# An antibody Fv against Actinomycetes endonuclease III

The starting design is a 224-residue antibody Fv, modelled with both variable domains resting against endonuclease III from Actinomycetes. The target sequence may cover just one domain of this DNA repair enzyme.

Target sequence: MAEIVEDRYKGDLRRLAIEAGRDPEKAAKLLREFPGIGPTGVDIFCREAQAIWPWLRPYVDDQVKKGAERLGLTSDTEKLASQVPEKDLARLTAALVRVARDKKLAEHLKAA

Starting design: VH: EVQLVESGGGLVQPGGSLRLSCAASGFTIDDYAMSWVRQAPGKGLEWVSVIDDLGDTDYADSVKGRFTISRHNSKNTLYLQMNSLRAEDTAVYYCARPIPYFDVWGQGTTVTVSS VL: DIVMTQSPSFLSASVGDRVTITCRASQGVYKNRLAWYQQKPGKAPKLLIYAASKLQSGVPSRFSGSGSGTEFTLTISSLQPEDFATYYCQQYLNYYNWTFGQGTKLEIK

Residues are numbered sequentially along each chain, not by an antibody scheme. Binder residues are marked heavy or light.

On the heavy side, CDR-H1 lies along target P85, E86 and K87, while CDR-H2 meets target I52, P54 and R57. On the light side, CDR-L1 covers target P24 and E25 and reaches the backbone of target P58. CDR-L2 and the adjoining framework face target D76 and E78, and CDR-L3 runs across the middle, touching target R22, W55 and E86 among others.

Nothing here is measured: the structures are predictions, and every effect on binding is a computed judgement of the modelled interface. Each design is made from, and compared with, the best one so far, called the reference.

## Around target D76 and E78

The first design carries light K54Y. In CDR-L2 of the starting design, this lysine lies against target D76 and forms salt bridges with target D76 and E78. The mutation is predicted to be severely damaging, and the variant has no reliable binding pose. Tyrosine cannot supply a positive charge, so the likely cost is the lost pairing with these carboxylates.

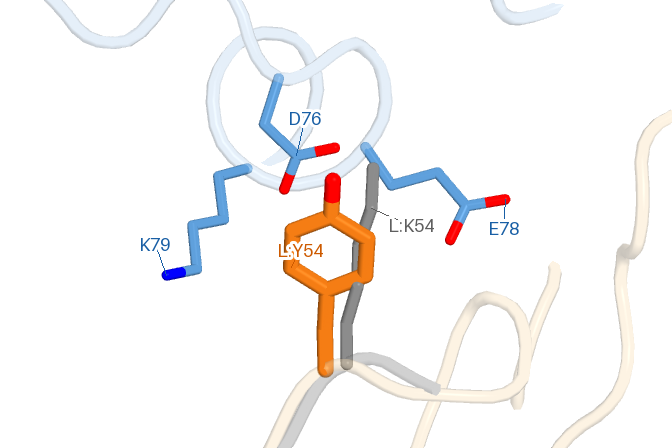
Light K54Y near target D76, E78 and K79, with the old side chain in gray, the new one in orange and target residues in blue. Here and below, any dashes link polar atoms that lie close in one sampled model; the text counts only contacts that most of the models share.

Heavy Y101E replaces a CDR-H3 tyrosine that only grazes target E78. This design underperforms in silico by a wide margin. Its placement on the target is uncertain, but repulsion is a plausible cause, since the mutation brings a negative charge close to an acidic patch.

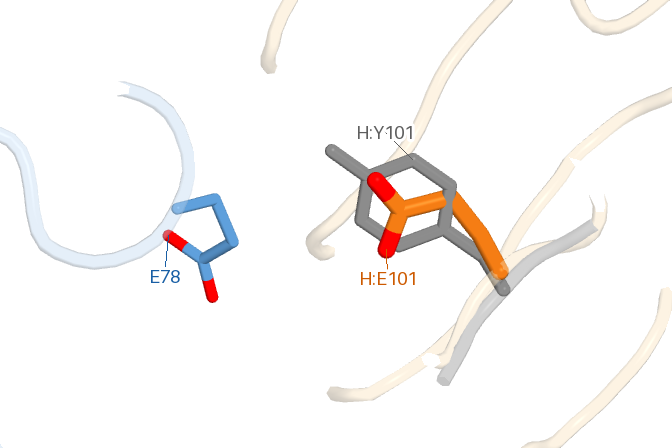
Heavy Y101E beside target E78, with the variant overlaid on the earlier design's pose.

## CDR-L1, CDR-L3 and CDR-H1

Light Y30F removes the hydroxyl from a ring that rests on target P24 and E25. The prediction is that this is damaging, and no dependable pose emerges. The contacts do not explain why, as the tyrosine makes no modelled hydrogen bond to the target. Its polar tip may simply suit the neighbourhood of a glutamate better.

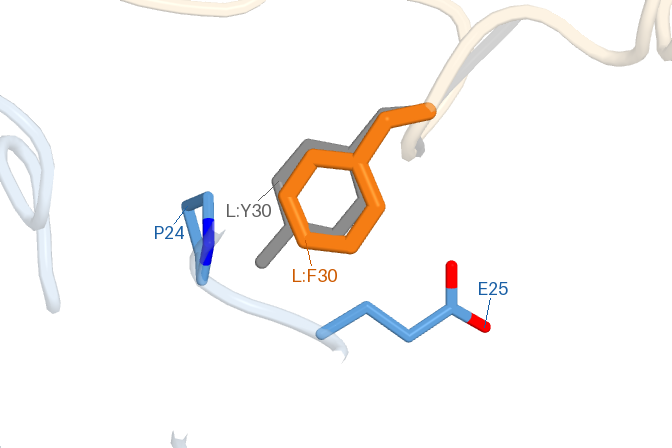
Light Y30F alongside target P24 and E25.

In CDR-L3, light N94Y swaps out an asparagine that hydrogen-bonds to the backbone of target R22 and leans on target W55. The design falls far below the reference in silico, with no settled pose. A large ring probably cannot reproduce the short polar contact of the amide, and it may crowd the loop.

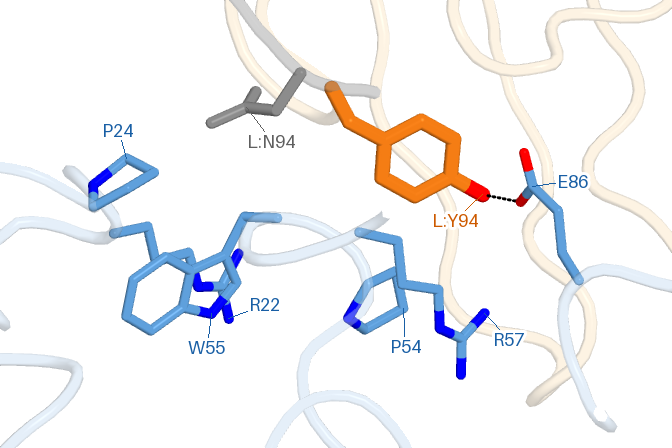
Light N94Y among target R22, P24, P54, W55, R57 and E86.

Heavy D31Y + light L93K alters both chains at once. Heavy D31 lies against target P85 and K87, with a salt bridge to that lysine and a main-chain hydrogen bond to target E86. Light L93 touches target P24. Together the mutations are predicted to be advantageous, and this design becomes the reference.

Heavy Y31 gives up the salt bridge but keeps the packing and the main-chain bond. Light K93 still touches target P24 and adds salt bridges to target D23 and E25. A ring suits a proline surface and a lysine suits an acidic edge, so either could contribute. Neither is tested alone, and the credit belongs to the pair.

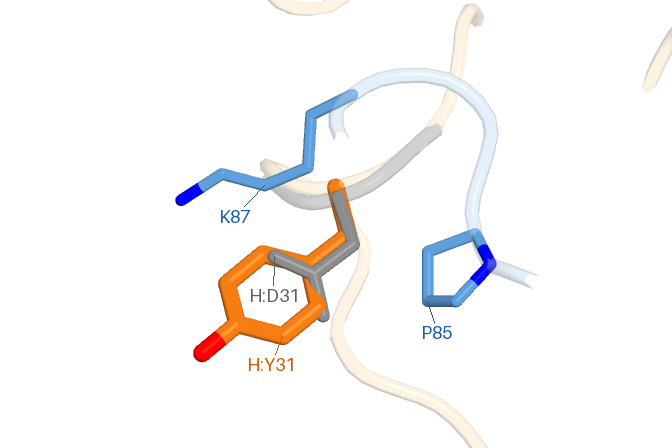
Heavy D31Y next to target P85 and K87.

## The heavy-chain loops

Heavy Y101E comes up again on the updated reference, where the tyrosine sits more fully against target E78. Once more it is predicted to be strongly damaging, and the complex cannot be placed with confidence. The same result in both backgrounds supports the idea that a carboxylate is a poor substitute for a ring beside this glutamate.

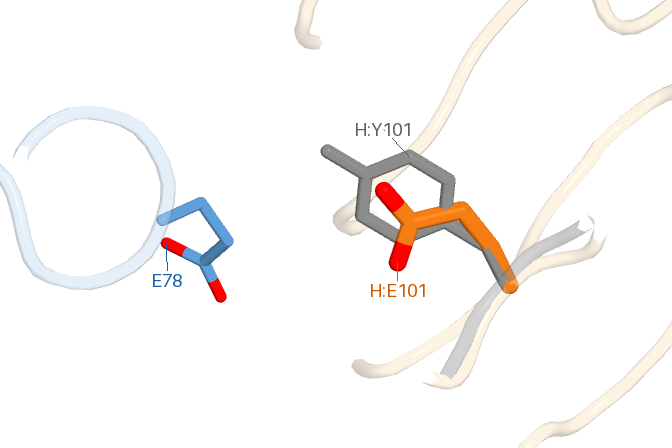
Heavy Y101E with target E78.

Heavy L54G strips the side chain from a CDR-H2 leucine that covers target I52 and P54. The variant underperforms in silico. Glycine makes no lasting contact with the target, so the loss probably reflects a hydrophobic patch left uncovered, perhaps along with a more flexible loop.

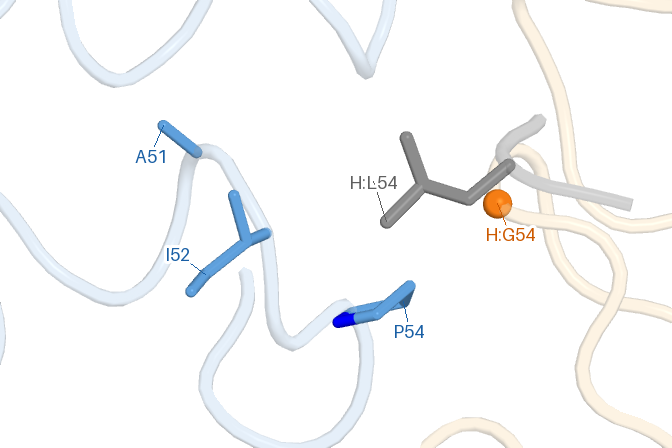
Heavy L54G opposite target A51, I52 and P54.

The next design combines heavy Y32W + heavy T57A. The tyrosine lies on target P85 and E86, while the threonine just brushes target R22. This combination is predicted to be damaging. Heavy W32 keeps the old contacts and extends to target V84, and heavy A57 has no consistent target contact. These small differences do not show which mutation is responsible.

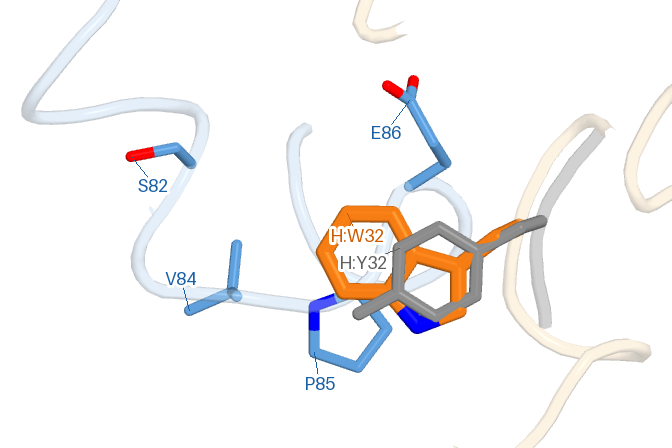
Heavy Y32W near target S82, V84, P85 and E86.

Heavy T57S changes only the threonine that brushes target R22. It is predicted to be tolerated, leaving the reference in place. Serine, like alanine, makes no lasting contact, so that faint touch seems dispensable. Serine does retain a hydroxyl, which might matter to the loop itself.

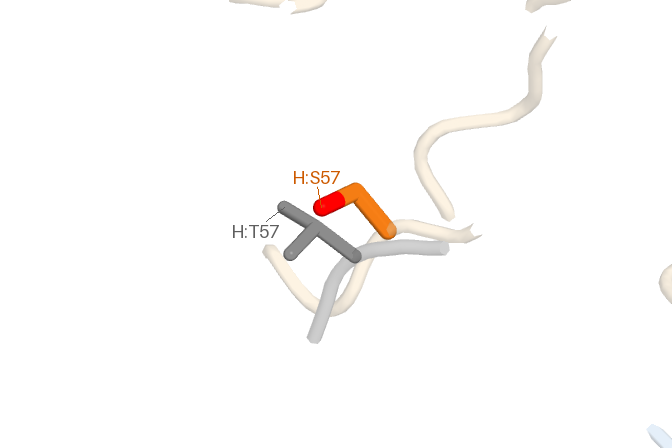
Heavy T57S, with no target residue close enough to be drawn.

Heavy Y32W now appears alone, replacing the ring that rests on target P85 and E86. In silico it performs about as well as the reference, and it is not carried forward. The tryptophan touches target V84 and P85 but no longer E86, apparently an even trade. The earlier double mutant's deficit therefore points to heavy T57A or to the combination, although the alanine is never tested separately.

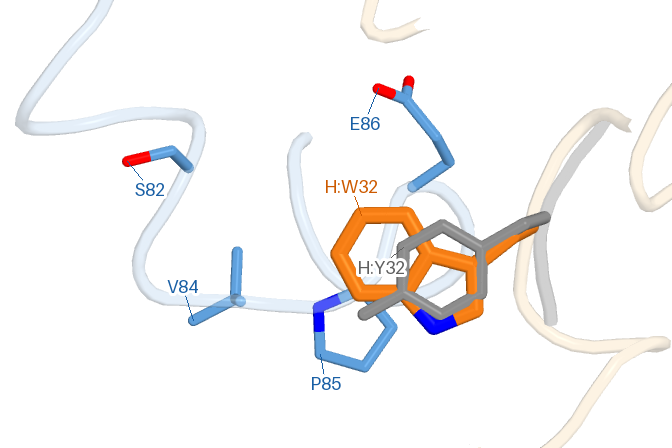
Heavy Y32W on its own, facing target S82, V84, P85 and E86.

Heavy Y31F takes the hydroxyl off the ring that sits on target P85 and K87, at a position whose backbone bonds to target E86. The model finds the change tolerated, and the reference keeps its tyrosine. Phenylalanine preserves these contacts and adds a main-chain hydrogen bond to target K87. Unlike at light Y30, the hydroxyl appears to matter little here.

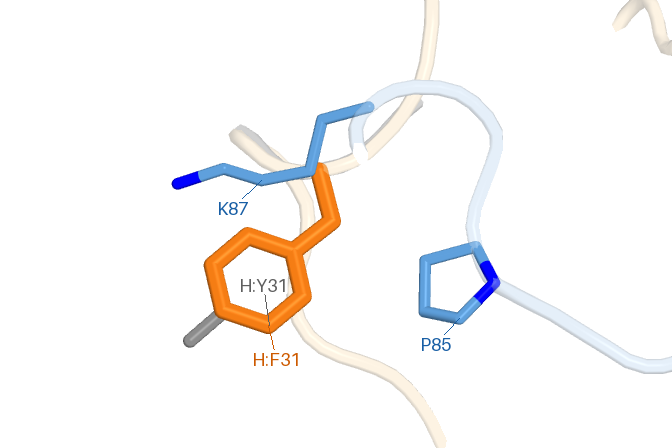
Heavy Y31F against target P85 and K87.

Heavy D53L replaces an aspartate that forms a salt bridge with target R57 and also touches target K87. The predicted damage is large, and no trustworthy pose remains. Leucine is similar in size but uncharged, which suggests that this spot between basic side chains depends on the negative charge.

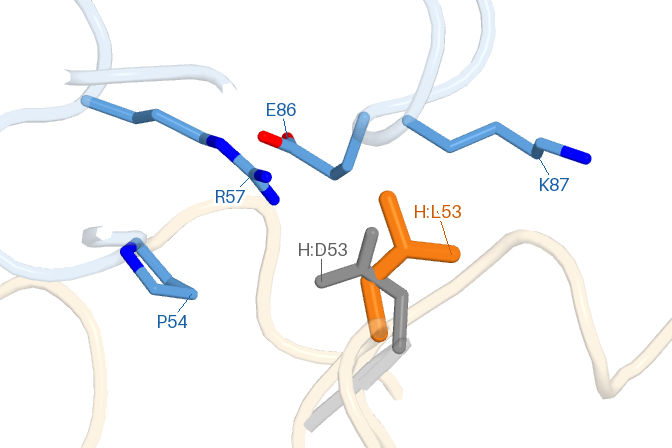
Heavy D53L overlaid on the earlier design's pose, with target P54, R57, E86 and K87.

## Along target E78 to E86

Light Y50E mutates a framework tyrosine that lies against target E78. This design underperforms badly in silico and lacks a well-defined pose. As with heavy Y101E, the probable explanation is that ring packing is lost just where a like charge is introduced.

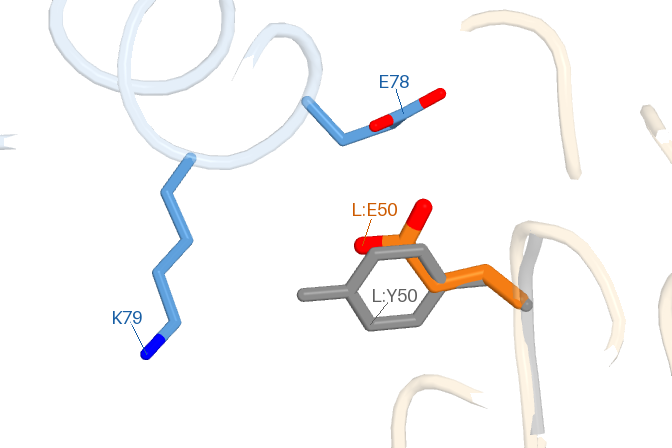
Light Y50E overlaid on the earlier design's pose, near target E78 and K79.

Heavy A33S adds a hydroxyl to a CDR-H1 alanine that has no consistent contact with the target. The design outperforms the reference in silico by a large margin and takes its place.

Heavy S33 hydrogen-bonds to target E86 through both its backbone and its side chain. Other contacts shift too. Light Y92 now packs against and hydrogen-bonds to target E78, and light Y95 reaches target P58 while giving up its hydrogen bond to target E86. Heavy L54 loses touch with target P54. The small donor probably anchors the glutamate and lets the Fv settle differently, so the benefit may be spread across the interface.

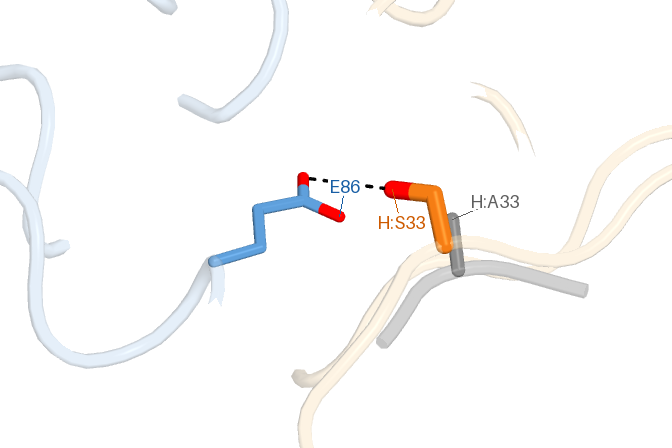
Heavy A33S beside target E86.

Heavy I99Q replaces a CDR-H3 isoleucine that only skims target E78 and S82. It is predicted to be advantageous, and the design becomes the reference. The glutamine packs against target S82. A flexible polar side chain may suit this polar surface better than a branched hydrophobic one, though no new hydrogen bond from it explains the gain.

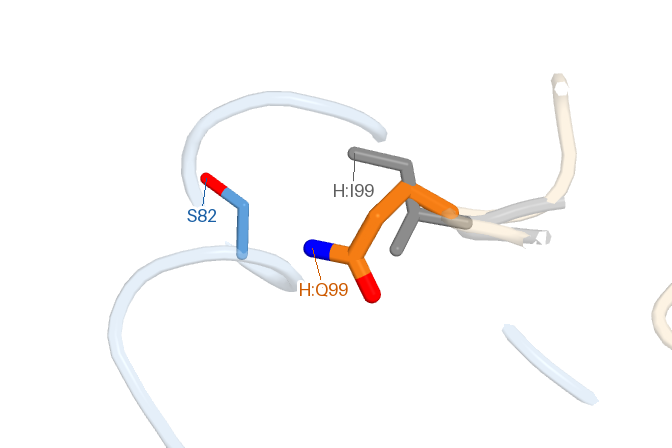
Heavy I99Q next to target S82.

## The resulting complex

The best design overall carries heavy D31Y + heavy A33S + heavy I99Q + light L93K. It far outperforms the starting design in silico, and its interface is predicted with confidence.

Final design: VH: EVQLVESGGGLVQPGGSLRLSCAASGFTIDYYSMSWVRQAPGKGLEWVSVIDDLGDTDYADSVKGRFTISRHNSKNTLYLQMNSLRAEDTAVYYCARPQPYFDVWGQGTTVTVSS VL: DIVMTQSPSFLSASVGDRVTITCRASQGVYKNRLAWYQQKPGKAPKLLIYAASKLQSGVPSRFSGSGSGTEFTLTISSLQPEDFATYYCQQYKNYYNWTFGQGTKLEIK

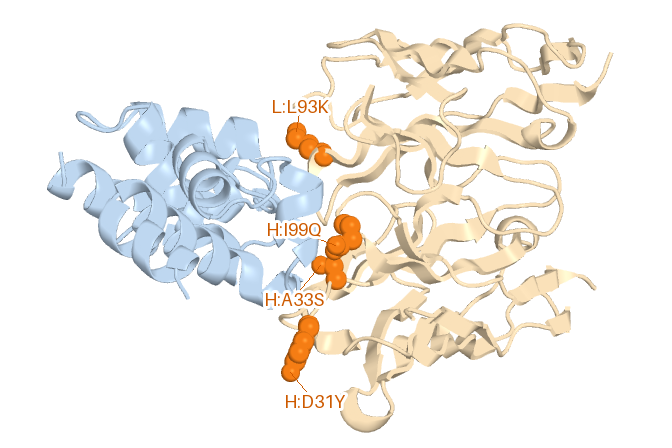
The whole final complex, with the target in pale blue, the binder in pale orange and the side chains that differ from the start as orange spheres.

## What the target wants from a binder

Along target P85 to K87, the predictions favor a small hydrogen-bond donor at heavy 33, where serine engages target E86 and gives the largest computed gain. Rings fit just before it, with tyrosine or phenylalanine at heavy 31 and tyrosine or tryptophan at heavy 32. Near target S82, glutamine is preferred to isoleucine at heavy 99.

They also favor matched charges: lysine at light 54 for target D76, and aspartate at heavy 53 for target R57. Lysine at light 93 pairs with target D23 and E25, though its predicted benefit is seen only together with heavy D31Y. Tyrosines at light 50 and heavy 101 suit target E78, a leucine at heavy 54 covers target I52, and a compact asparagine at light 94 fits against target W55.

The predictions argue most strongly against placing glutamate near target E78, removing the charge at light 54 or heavy 53, and putting a bulky ring at light 94. Smaller but clear penalties follow from dropping the hydroxyl of light Y30, cutting heavy L54 back to glycine, or combining heavy Y32W + heavy T57A.